Student: The target is the sulfur reduction protein DsrE from Desulfobacterales: MKKVAFLVQTKDELWEGMRSSLGLVIENNYVTMVVLDQEVEMTDEYKENLEWFVDMEGEFYSNVPANVEKHGFQPITIGELGEKLKEMDTIVPF

The starting minibinder is: MSKKLTLEEFIDIADKAYDRSEKVLEQMIKESPDSSSAEIAKRELRRVKRNRELSDDLYKDIYKEELNN

Every structure and binding outcome here comes from computation rather than experiment.

The first trial is Leu5→Ile, in a binder loop that grazes the target's Gly79 and Gly82. How does predicted affinity change?

Tutor: It holds steady. Ile grazes the same glycines, so moving the branch point seems to matter little. The starting design remains the template, the running best on which each trial builds.

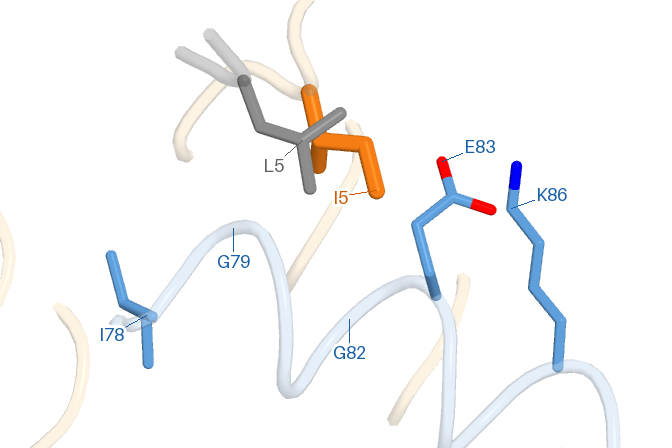
Leu5→Ile near the target's Gly79 and Gly82, with the old side chain gray, the new one orange and target residues blue. Here and below, any dashes link polar atoms that lie close in one sampled model; the text follows the consensus of the predictions, so the two can differ.

Student: Tyr63, in the binder's second helix, rests against the target's Ile78. What's the predicted verdict on Tyr63→Phe?

Tutor: Indifferent, so Tyr stays. Phe keeps that contact, suggesting the hydroxyl adds little.

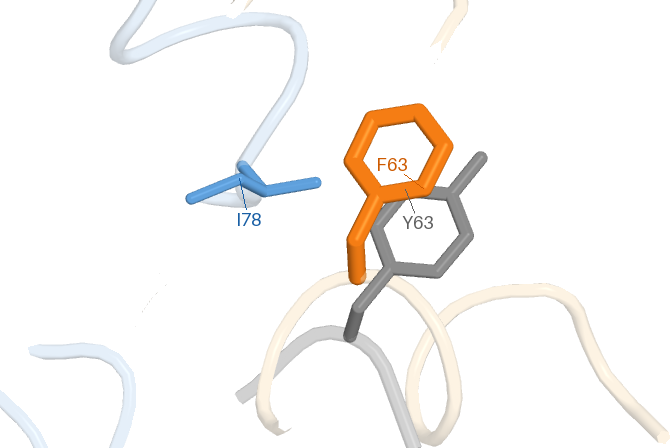
Tyr63→Phe beside the target's Ile78.

Student: Arg47, in the same helix, forms a salt bridge with the target's Glu13 and touches Val92 and Phe94. Is Arg47→Tyr predicted to bind more strongly, more weakly or the same?

Tutor: More strongly, and it becomes the template. Tyr lies against Glu13 and Phe94, while the binder's Val24 gains contact with the target's Thr90. A ring may suit this partly hydrophobic patch well enough to offset the lost salt bridge.

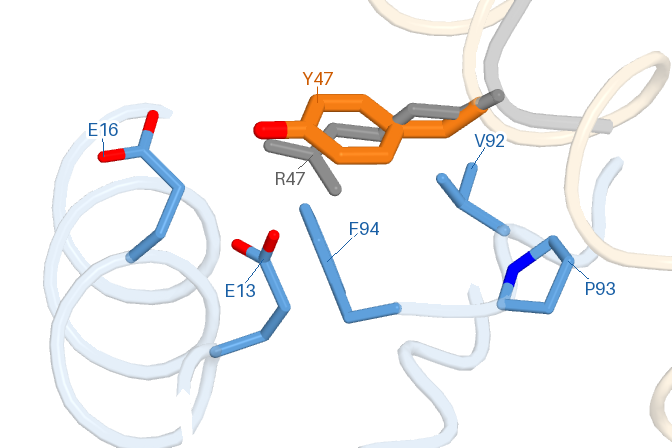
Arg47→Tyr with the target's Glu13, Val92 and Phe94.

Student: Next is Met1→Ile/Phe10→Met/Arg20→Lys. Met1 has no steady target contact. In the first helix, Phe10 nestles among the target's Ile78, Leu81, Gly82 and Leu85, and Arg20 hydrogen-bonds to the backbone of Leu85 and Met88. What happens to predicted affinity?

Tutor: It falls sharply, and the binder cannot be placed reliably. Losing Phe's ring or Arg's branched hydrogen-bonding tip could be responsible, but the three changes cannot be separated.

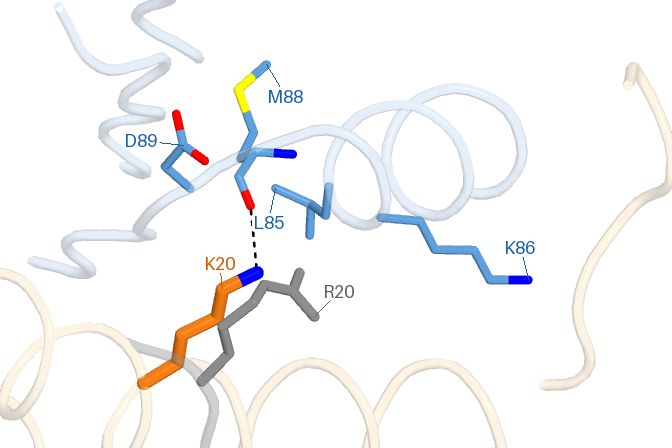
Arg20→Lys near the target's Leu85 and Met88.

Student: Glu44, in the second helix, touches the target's Val92. What's the verdict on Glu44→Phe?

Tutor: Favorable: stronger predicted binding, and a new template. Phe reaches the target's Phe6 as well as Val92, although the binder's Val24 loses Thr90. These nonpolar strand residues probably prefer a ring to a carboxylate, which is costly to take out of water.

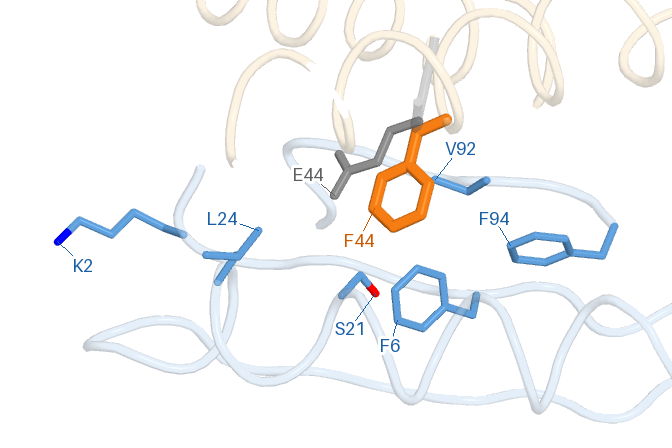
Glu44→Phe with the target's Phe6, Leu24 and Val92.

Student: Where would you sort Phe10→Leu, at the ring that meets the target's Ile78, Leu81, Gly82 and Leu85?

Tutor: As a much weaker predicted binder, so Phe stays. Leu retains only Ile78. It apparently covers too little of this hydrophobic patch, at least in this template.

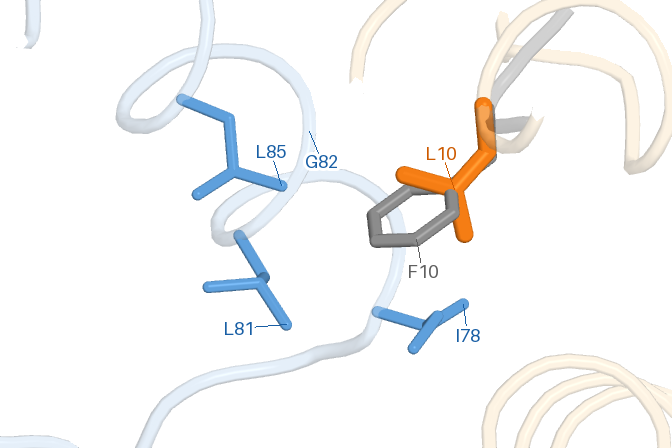
Phe10→Leu with the target's Ile78, Leu81, Gly82 and Leu85.

Student: Tyr59, in the second helix, just brushes the target's Leu7. How does Tyr59→Phe affect predicted affinity?

Tutor: It holds steady, and Tyr is kept. Phe skims the target's Leu7, Leu36 and Ile78, probably too lightly to add anything.

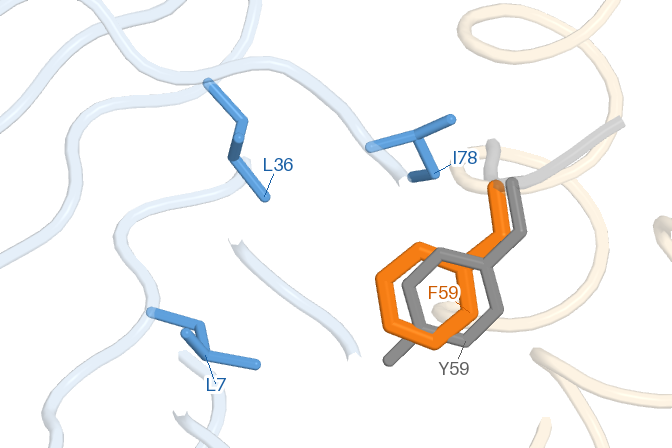
Tyr59→Phe near the target's Leu7, Leu36 and Ile78.

Student: Tyr47 now hydrogen-bonds to the target's Glu13 and lies against Val92 and Phe94. What's the verdict on Tyr47→Leu?

Tutor: No real change in predicted binding, so Tyr remains. Leu gives up the hydrogen bond but keeps both hydrophobic partners. That suggests nonpolar contact can suffice here.

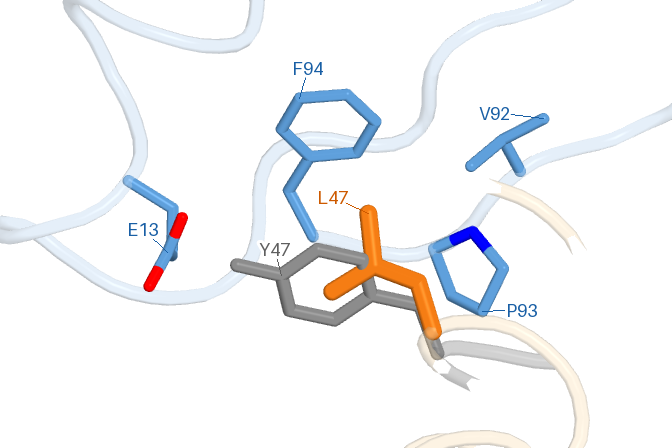
Tyr47→Leu with the target's Glu13, Val92 and Phe94.

Student: Tyr18, in the first helix, sits against the target's Ile91 and Pro93. Is Tyr18→Leu stronger, weaker or unchanged?

Tutor: Far weaker in the prediction, with no dependable binding arrangement, and it is dropped. Aromatic rings stack well on proline, and Leu may lack the flat face and reach needed along this strand.

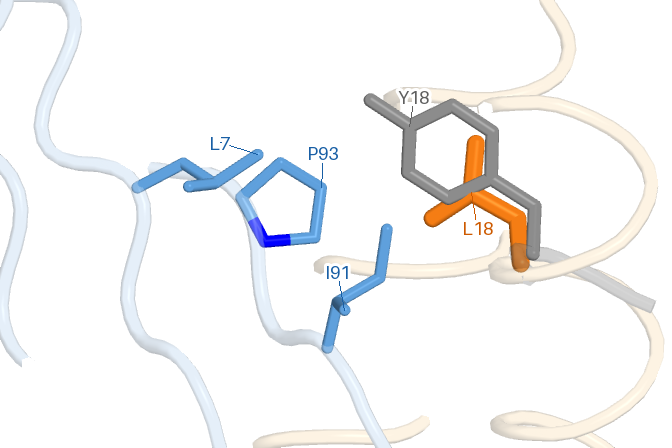
Tyr18→Leu near the target's Ile91 and Pro93.

Student: Ile13, also in the first helix, leans on the target's Lys86. What does Ile13→Arg do to predicted affinity?

Tutor: It falls steeply, so Ile stays. Arg gains a salt bridge with the target's Glu83 and a hydrogen bond to the Gly82 backbone, but presses its positive charge close to Lys86. Repulsion and the cost of shedding water may outweigh the new bonds.

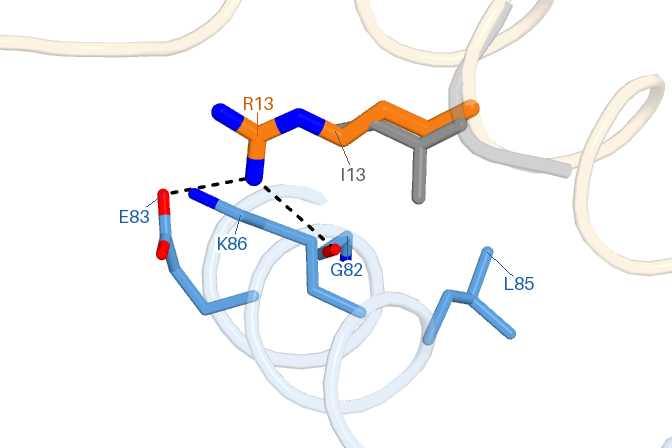
Ile13→Arg with the target's Gly82, Glu83 and Lys86.

Student: What's the verdict on Leu5→Met/Leu54→Pro/Lys60→Arg? Leu5 now rests on the target's Gly79 and Gly82, while the other two, in the second helix, make no lasting target contact.

Tutor: Favorable: predicted binding strengthens, and all three enter the template. Met keeps both glycines and extends to the target's Glu83, while Pro54 and Arg60 still have no steady partner. Met's length may help, or Pro may reshape the helix, but no single change can take the credit.

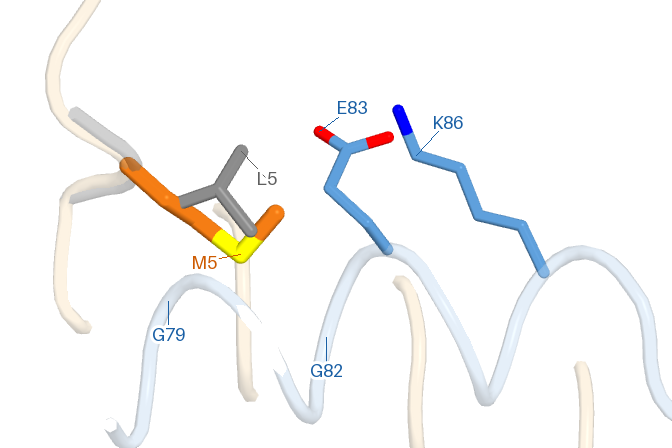
Leu5→Met with the target's Gly79, Gly82 and Glu83.

Student: Ala17, in the first helix, touches the target's Ile91. Which bin does Ala17→Tyr go in?

Tutor: Much weaker predicted binder, so Ala stays. Tyr keeps Ile91, touches the target's Lys86 and hydrogen-bonds to its backbone. However, the binder's Ile13 loses Leu85, and Arg20 loses its backbone bonds to Leu85 and Met88. The bulky ring seems to crowd its neighbors off the target.

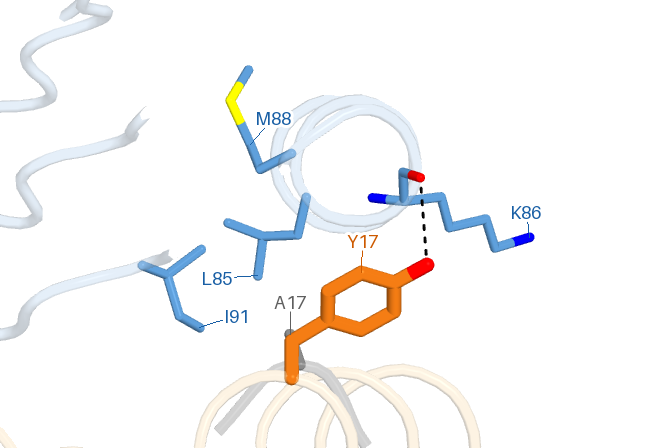
Ala17→Tyr with the target's Leu85, Lys86, Met88 and Ile91.

Student: How does predicted affinity respond to Tyr18→Ala, at the ring lying over the target's Ile91 and Pro93?

Tutor: It drops sharply, and the model finds no convincing complex, so Tyr stays. As with Leu, removing the ring probably leaves that surface poorly covered.

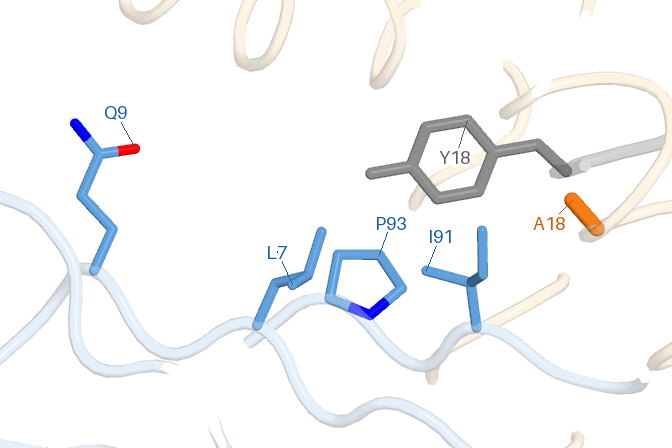
Tyr18→Ala near the target's Ile91 and Pro93.

Student: What's the verdict on Tyr18→Asn/Arg43→Gln/Arg52→Phe? Tyr18 covers the target's Ile91 and Pro93. In the second helix, Arg43 forms a salt bridge with the target's Glu16, and Arg52 grazes Pro93.

Tutor: Unfavorable: far weaker predicted binding and an uncertain placement, so none is kept. Given the other Tyr18 variants, losing that ring could be enough to explain it. The effects of the arginine changes remain unknown.

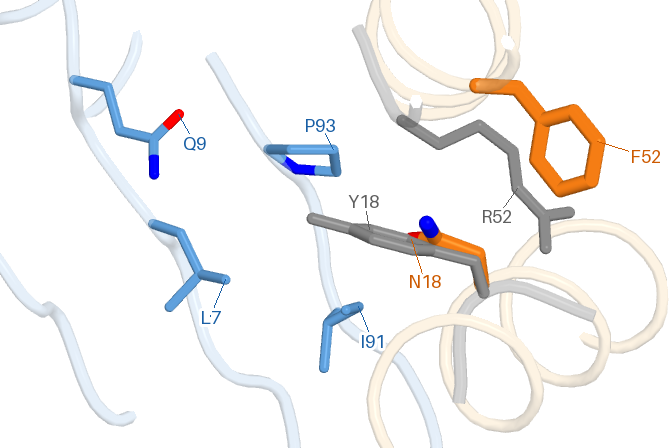
Tyr18→Asn/Arg52→Phe near the target's Ile91 and Pro93.

Student: How would you sort Phe10→Leu/Tyr47→Arg/Tyr59→Leu? On the target, Phe10 meets Ile78, Leu81, Gly82 and Leu85. Tyr47 hydrogen-bonds to Glu13 and touches Glu16, Val92 and Phe94, and Tyr59 now hydrogen-bonds to Gln9.

Tutor: No real predicted change, and the template stands. Leu10 again holds only Ile78, while Arg47 restores the Glu13 salt bridge and keeps Val92 and Phe94. Leu59 brushes the target's Leu36, Ile78 and Leu81, and the binder's Leu58 loses Asp37. The contacts don't explain why Leu10 is tolerated now after costing so much alone. The accompanying changes or the newer template may compensate.

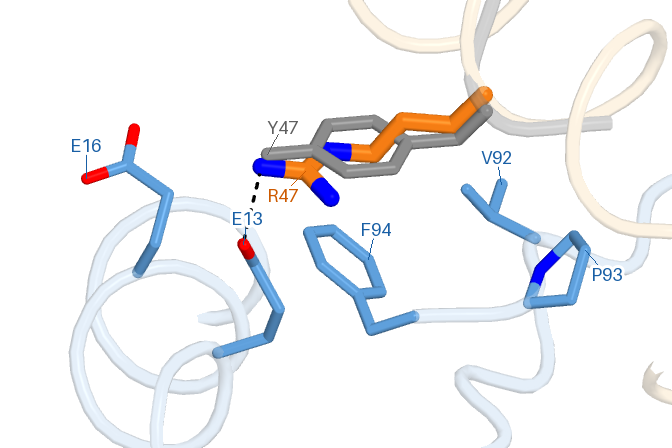
Tyr47→Arg with the target's Glu13, Glu16, Val92 and Phe94.

Student: Val24, in the first helix, lightly touches the target's Met1, Asp89 and Thr90. What does Val24→Asp do to predicted affinity?

Tutor: It holds steady, so Val stays. Asp hydrogen-bonds to Thr90, perhaps gaining only about as much as it gives up in bonds to water.

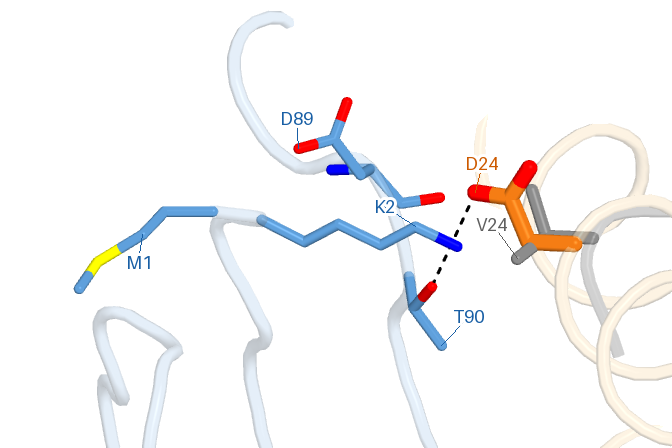
Val24→Asp with the target's Met1, Asp89 and Thr90.

Student: Which design is best overall?

Tutor: The template carrying Leu5→Met/Glu44→Phe/Arg47→Tyr/Leu54→Pro/Lys60→Arg. It is predicted to bind far better than the start, with a confidently modelled interface: MSKKMTLEEFIDIADKAYDRSEKVLEQMIKESPDSSSAEIAKRFLRYVKRNREPSDDLYRDIYKEELNN

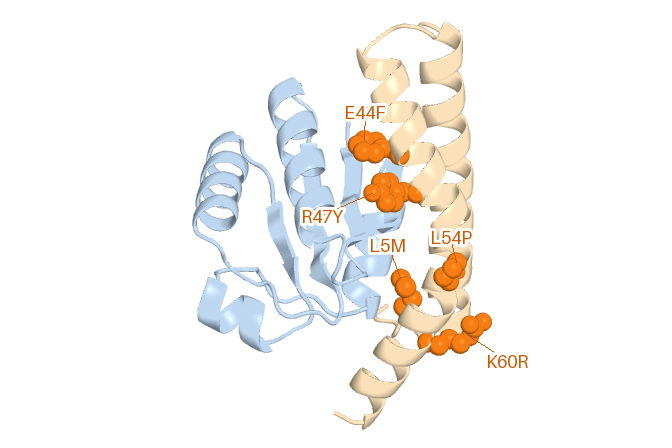
The final complex, with the target pale blue, the binder pale orange and side chains that differ from the start as orange spheres.

Student: So what does this target want from a binder?

Tutor: The predictions favor covering the hydrophobic surface along its final strand. Keep Tyr18 over the target's Ile91 and Pro93, since every replacement tried comes with a large predicted loss. Use Phe44 against the target's Phe6 and Val92, where it also reaches Met1, Ser20 and Leu24 in the final model. Binder position 47 does well with Tyr or Leu against Val92 and Phe94.

Against the target's helix from Ile78 to Lys86, Phe10 is the safer choice, though Leu passes in one combination. The predictions also favor an uncharged Ile13 and a small Ala17, leaving room for Arg20 to bond to the target's backbone. Binder positions 5, 24, 59 and 63 tolerate the single swaps tried.

Avoid bulk at 17, a positive charge at 13 beside the target's Lys86, and losing the ring at 18. A new hydrogen bond or salt bridge is no guarantee of stronger predicted binding, especially if it crowds existing contacts or brings like charges together.